# Designing a nanobody against ThiS

The starting design is a nanobody that sits against the sulfur carrier protein ThiS from Succinimonas, using mainly its CDR2 and CDR3 loops.

Target sequence: MKIQLNGKSVETGAGTLKALLETLPDLPEHYAVALNDEIIPKERLNAAELHEGDAVEVFSFMAGGAF

Starting nanobody: QVQLVESGGGLVQAGGSLRLSCAASGRTFSIKAMGWFRQAPGKEREIVGAIRVRFGFTYYADSVRGRVTISRDYAQNTVYLQMNSLKPEDTAVYYCAALLVVDLYGIDKPGRYDYWGQGTQVTVSS

Structure prediction before any mutation:
């Protein structure tokens, strides 16, 4: 399927956010994921299904962010 | 197609406070993050902090951590930098910048930002 990942069109066979993230090299220890402008907490990544045209953002928390 | 205008700079005594504003206009819904940078004479432009505007997540450089706060007025497309306990070392031109695409790297590098304001001078006297 074709999705948007950090503003770039990519082809993926991943069916969930968790599967997509496992394909990414060098994920930092602290990051956030948004699916279609909604933050997806880590405990829901394996239940978050991907569909054609979904927008996924994976970005790092900054050191000054919430604890 | 984004314009950024900083305001609120000026002269303040050490230990004082100042609030900078960055008003955005144009295609503001395209902005994913706003960064505050500063440049002192003879130094490179460095990040002060950033905000992920939709989600409100903030980042602060270690040199200012605990003394600055970034906030937003979503309705006015304005981001603020509240600076407290100011030191003479904080003297610089302060810039706001807009980032249209976020990723896992490089939010602290000025070259990644797509739009810049003109800058506002902050001078902290001893």
């Amino acid at each position: 399927m074709k999705i948007q990942l950090n503003g770039k069109s990519v082809e993926t066979g991943a069916g969930t956010l968790k599967a997509l993230l496992e394909t990414l090299p060098d994920l930092p220890e602290h990051y956030a994921v948004a699916l279609n402008d909604e933050i997806i907490p880590k405990e829901r990544l394996n239940a978050a299904e991907l569909h054609e045209g979904d927008a996924v953002e994976v970005f790092s928390f900054m050191a000054g962010g919430a604890f | 197609q984004v314009q950024l205008v900083e305001s609120g700079g000026g002269l303040v005594q050490a230990g004082g406070s100042l609030r900078l504003s960055c008003a955005a206009s144009g295609r503001t819904f395209s902005i994913k993050a706003m960064g505050w940078f500063r440049q002192a004479p003879g130094k490179e432009r460095e990040i002060v902090g950033a905000i992920r505007v939709r989600f409100g997540f903030t980042y602060y450089a270690d040199s200012v951590r605990g003394r600055v706060t970034i906030s937003r007025d979503y309705a006015q497309n304005t981001v603020y930098l509240q600076m407290n306990s100011l030191k003479p070392e904080d003297t610089a031109v302060y810039y706001c910048a807009a980032l249209l695409v976020v990723d896992l790297y490089g939010i602290d590098k000025p070259g990644r930002y797509d739009y810049w304001g003109q800058g506002t001078q902050v001078t902290v006297s001893s």

Residues are numbered sequentially along each chain, without an antibody numbering scheme. All structures and binding effects here are computed predictions, not measurements.

Binder K32 and R52 form salt bridges with target E57. Binder R54, F55, F57 and Y59 spread across a surface that includes target D37, I39, F59, F61 and M62, while binder V102 and L104 meet target F59 from CDR3. Each mutant is compared with the baseline, the best design so far.

## The CDR2 face

Problem: Binder F57 rests on target I39, F59 and F61. What does F to S at position 57 do?

Solution: Predicted affinity is lower, and the baseline stays. The mutant has no reliable placement, probably because a small polar serine cannot cover this hydrophobic patch.

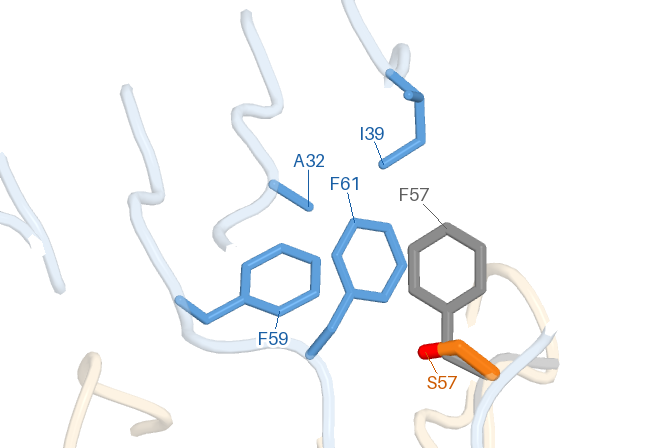
F to S at position 57, overlaid on the earlier pose near target I39, F59 and F61, with the old side chain gray, the new one orange and target residues blue. These views use one predicted model apiece and draw its polar contacts as dashes; the text goes by what most predictions agree on, which may be fewer bonds.

Problem: Binder F55 lies against target A34, D37, I39 and F59. How does F to I at position 55 fare?

Solution: It is predicted to diminish binding and is dropped. The binding position becomes uncertain, suggesting that hydrophobicity alone does not replace the flat ring.

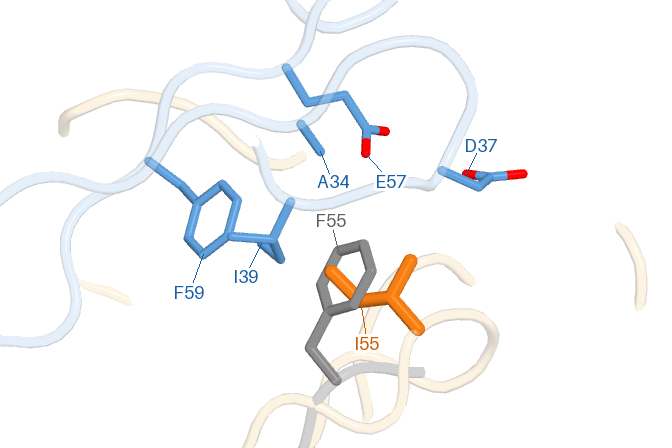
F to I at position 55, near target A34, D37, I39 and F59.

Problem: Binder R52 pairs with target E57 and touches target F59. What follows from R to H at position 52?

Solution: Predicted affinity is higher, making this the baseline. The salt bridge goes, but histidine meets target F59 and F61, and binder A33, A50 and Y59 also reach F61. A compact ring may let the surfaces close together.

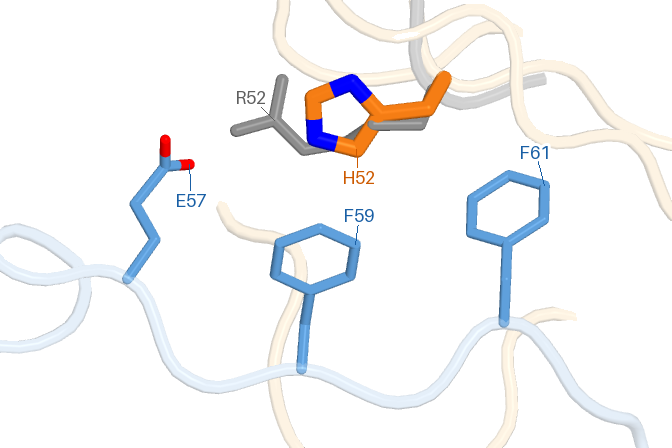
R to H at position 52, near target E57, F59 and F61.

## CDR3 and its CDR2 neighbors

Problem: Binder L104 contacts target L27, P28, V58 and F59. What about L to W at position 104?

Solution: The substitution is predicted to stabilize the complex and is kept. Tryptophan gives up target F59 but reaches target L24 and hydrogen-bonds to the target P25 backbone, while binder Y105 gains a hydrogen bond to target D26. A large ring with an NH donor seems to suit this hydrophobic site edged by backbone.

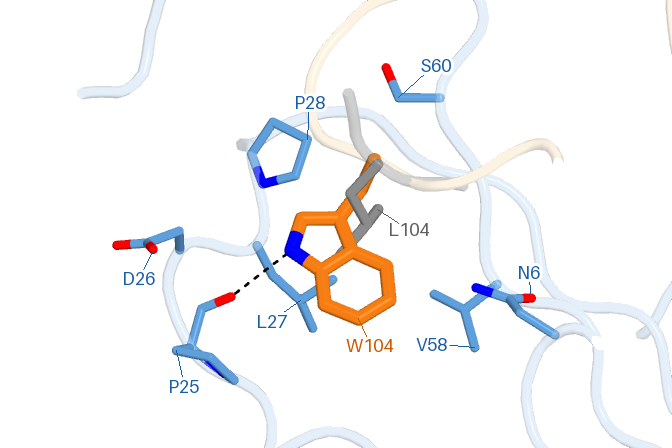
L to W at position 104, near target P25, D26, L27, P28 and V58.

Problem: Binder G106 only grazes target M62, A63 and G64. What is the effect of G to I at position 106?

Solution: Predicted affinity is far lower, so glycine stays. Isoleucine finds no lasting contact, and binder Y59 loses target F61. The loop may need glycine's backbone freedom.

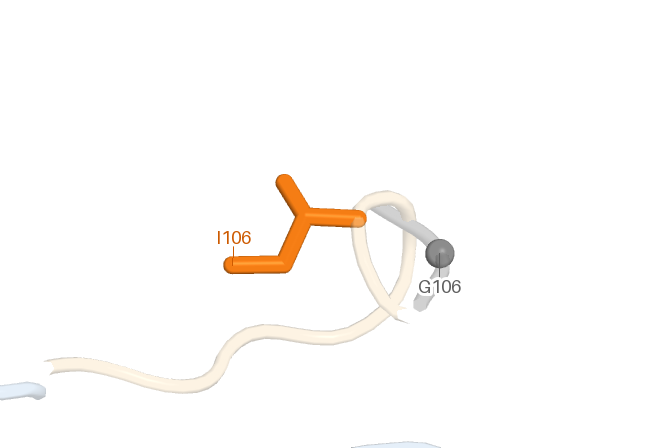
G to I at position 106, with the old binder overlaid on the new pose and no target residue close enough to draw.

Problem: Binder F55 still covers target A34, D37, I39 and F59. What happens with F to W at position 55?

Solution: Predicted binding is about the same, and the baseline holds. Tryptophan adds target E38, but binder R54 loses target D37, so the changes may offset each other.

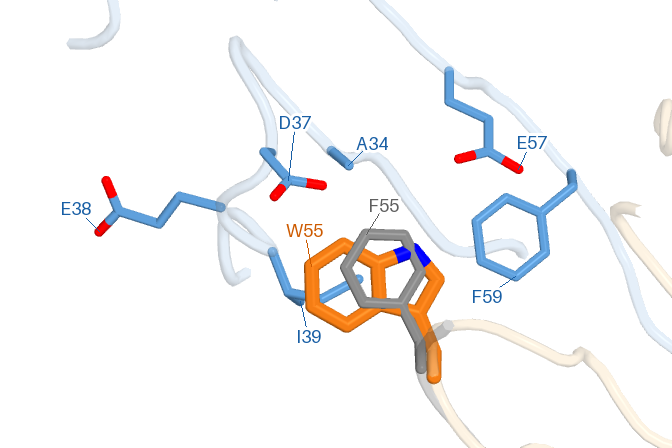
F to W at position 55, near target A34, D37, E38, I39 and F59.

Problem: Binder D103 forms a backbone hydrogen bond with target S60. How does D to I at position 103 compare?

Solution: It is expected to hurt binding and is set aside. The bond survives and isoleucine touches target N6, but binder Y105 loses target D26. Aspartate may help shape the loop.

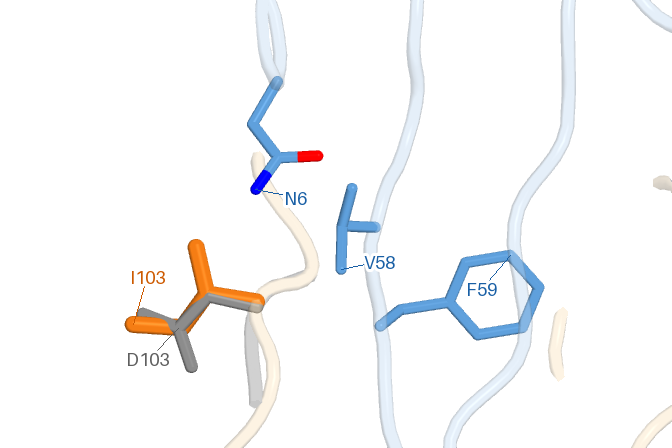
D to I at position 103, near target N6, V58 and F59.

Problem: Binder D108 touches target A63 and hydrogen-bonds to the target G64 backbone. What does D to G at position 108 change?

Solution: Predicted affinity hardly moves, and aspartate remains. Glycine merely brushes target A63, suggesting those contacts contribute little.

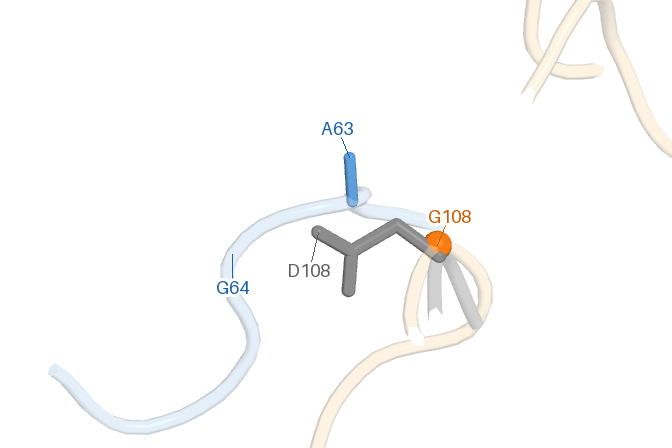
D to G at position 108, near target A63 and G64.

Problem: With binder F55 on target A34, D37, I39 and F59, how does F to I at position 55 fare in the current baseline?

Solution: It is predicted to diminish binding sharply and is dropped again. Isoleucine retains only target D37 and I39, apparently lacking an aromatic ring's reach.

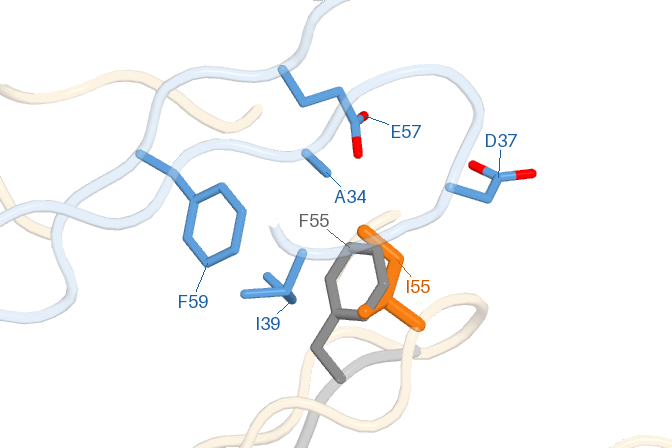
F to I at position 55, near target A34, D37, I39 and F59.

Problem: Binder H52 now hydrogen-bonds to target E57 and touches target F59 and F61, while binder G106 skims target M62 through G64. What comes of H to Y at position 52 with G to N at position 106?

Solution: The pair is predicted to destabilize the complex greatly and is discarded. Tyrosine trades target E57 and F61 for target S60, asparagine makes no stable contact, and binder D103 and Y105 lose hydrogen bonds. Either substitution could be responsible.

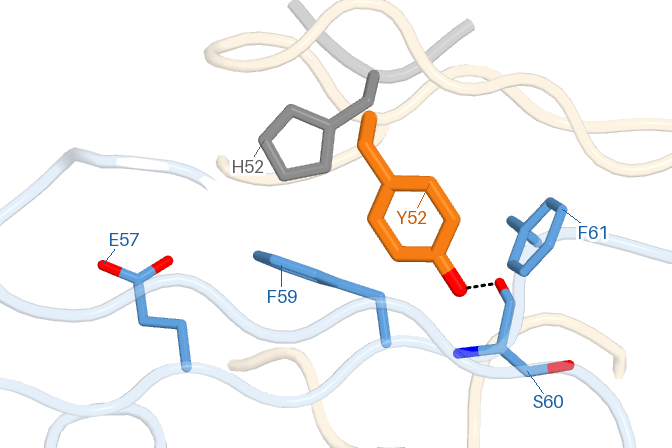
H to Y at position 52, near target E57, F59, S60 and F61.

## Around the target's C-terminal tail and central strands

Problem: Binder Y59 leans on target F61, M62 and A63. What does Y to G at position 59 do?

Solution: It is predicted to boost binding and joins the baseline. Glycine scarcely touches target F61 and F67, but binder I47 and R65 now engage F67. Removing the ring may make room for the target's tail.

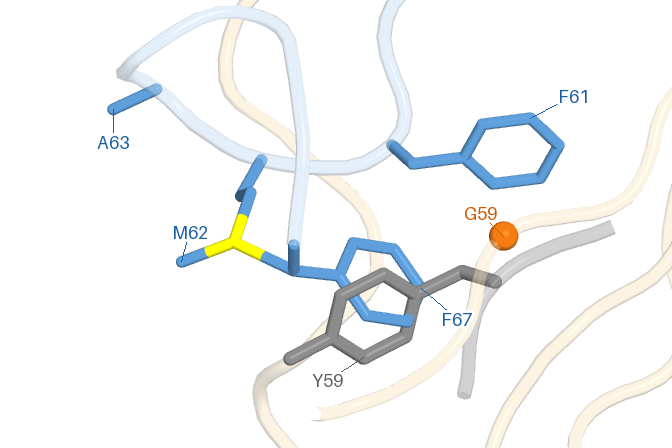
Y to G at position 59, near target F61, M62, A63 and F67.

Problem: Binder W104 contacts target L5, L24, L27, P28 and V58 and hydrogen-bonds to the target P25 backbone. What about W to F at position 104?

Solution: Predicted affinity is lower, so tryptophan stays. Phenylalanine keeps much of the packing but cannot donate that hydrogen bond, and binder Y105 loses its bonds to target P25 and D26. These polar losses probably explain the drop.

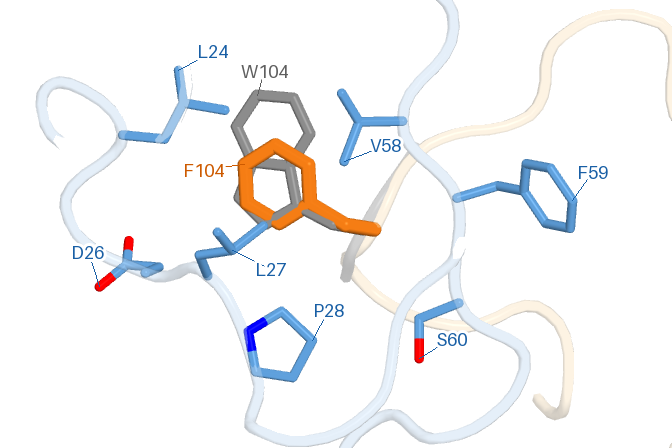
W to F at position 104, near target L24, D26, L27, P28 and V58.

Problem: Binder G59 lightly touches target F61 and F67, and binder D108 now rests on target M62. What follows from G to E at position 59 with D to N at position 108?

Solution: Together they are expected to help binding, and both are kept. Glutamate lies against target F61 and F67, asparagine meets F67, and binder I107 gains target F59. The tail may be better cradled, though neither substitution can be credited alone.

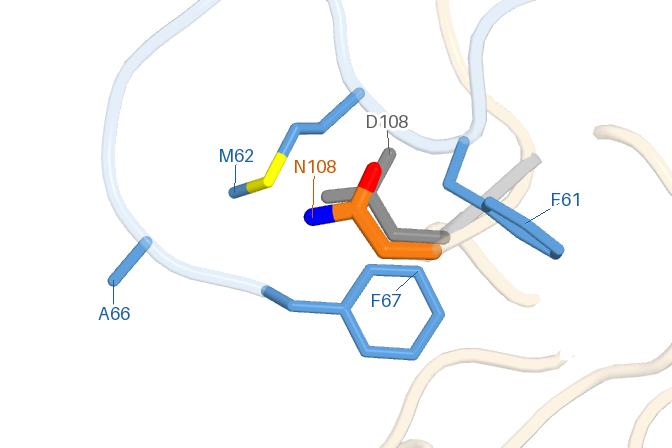
D to N at position 108, near target F61, M62, A66 and F67.

Problem: Binder R54 forms a salt bridge with target D37, and binder F55 covers target A34, D37 and I39. How do R to Y at position 54 and F to I at position 55 fare together?

Solution: Predicted affinity is much lower, and neither is kept. Tyrosine has no persistent contact, and isoleucine holds only target I39. Since isoleucine was unfavorable by itself, the cost of losing the salt bridge is unclear.

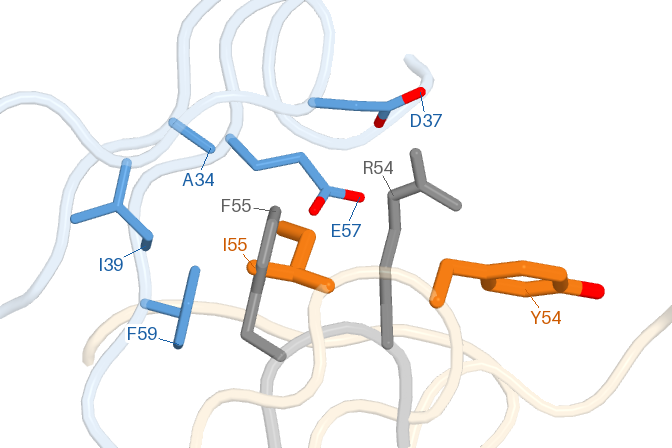
R to Y at position 54 and F to I at position 55, near target A34, D37 and I39.

Problem: Binder N108 sits against target F67. What is the effect of N to V at position 108?

Solution: It is expected to hurt binding, so asparagine stays. Valine also touches target F67, leaving the difference unexplained by contacts.

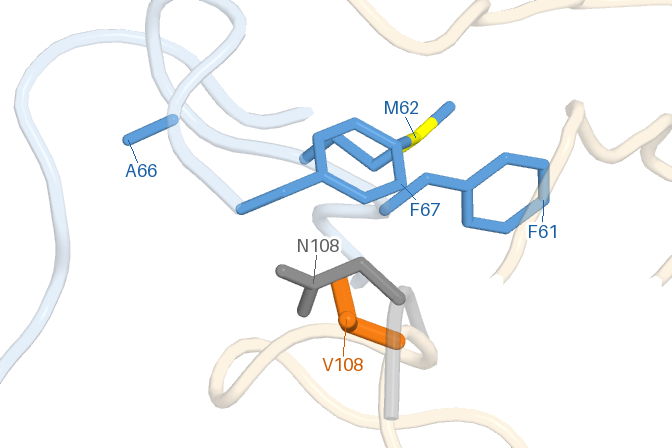
N to V at position 108, near target F61, M62, A66 and F67.

Problem: Binder V102 contacts target E57 and F59, and its backbone hydrogen-bonds to target N6. What happens with V to K at position 102?

Solution: The substitution is predicted to destabilize the complex severely and is dropped. No dependable pose emerges. Despite the nearby glutamate, a long charged side chain probably fits poorly here.

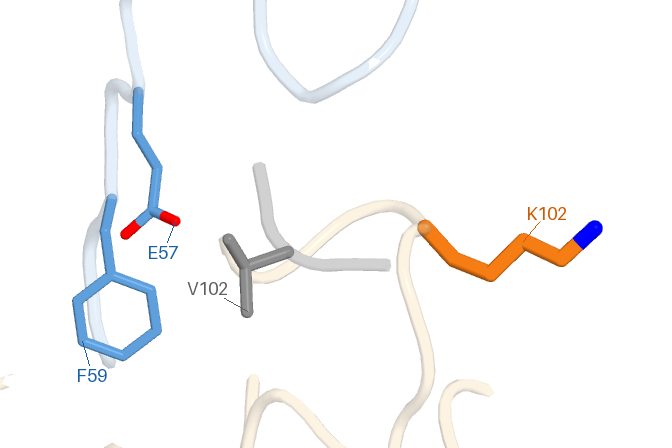
V to K at position 102, overlaid on the earlier pose near target E57 and F59.

Problem: Binder D103 retains its backbone bond to target S60. What does D to P at position 103 do?

Solution: Predicted affinity falls steeply, and the baseline stands. That bond disappears, as do binder Y105's bonds to target P25 and D26. Proline lacks a backbone NH and likely distorts the loop.

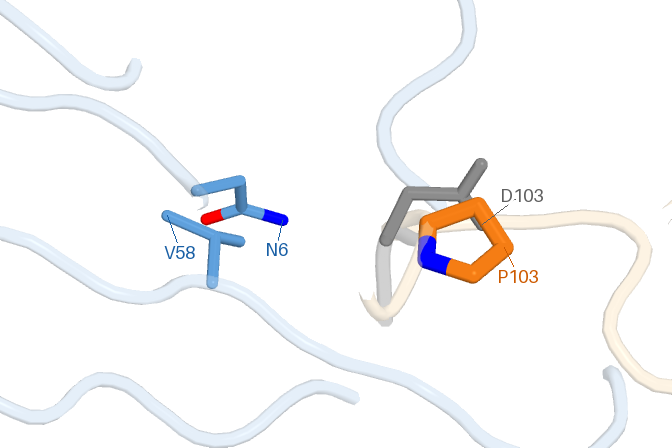
D to P at position 103, near target N6 and V58.

## The whole interface

The best design carries R to H at position 52, Y to E at position 59, L to W at position 104 and D to N at position 108. Its predicted affinity is far higher than the starting design's, and its modelled interface is confident.

Final nanobody: QVQLVESGGGLVQAGGSLRLSCAASGRTFSIKAMGWFRQAPGKEREIVGAIHVRFGFTEYADSVRGRVTISRDYAQNTVYLQMNSLKPEDTAVYYCAALLVVDWYGINKPGRYDYWGQGTQVTVSS

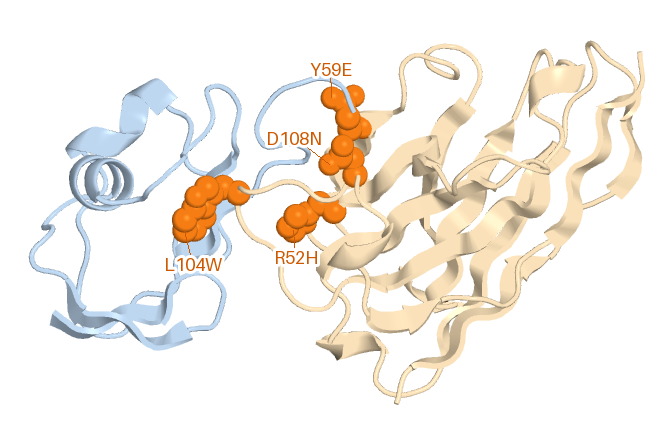
The final complex, with the target pale blue, the binder pale orange and side chains that differ from the start as orange spheres.

In CDR2, the predictions favor aromatic rings at binder positions 55 and 57 over the patch around target I39, and a compact histidine at 52 beside target E57 and F59. In CDR3, they favor a small hydrophobic valine at binder position 102, aspartate at 103 with its backbone bonded to target S60, and tryptophan at 104, which combines hydrophobic bulk with a hydrogen bond to target P25. Binder Y105 supports that site through target P25 and D26. Around target F67, they favor binder E59 and N108 as a pair.

The predicted choices to avoid in the binder are isoleucine at 55, serine at 57, the original tyrosine at 59, lysine at 102, isoleucine or proline at 103, a smaller side chain at 104, bulk in place of glycine at 106, and valine at 108.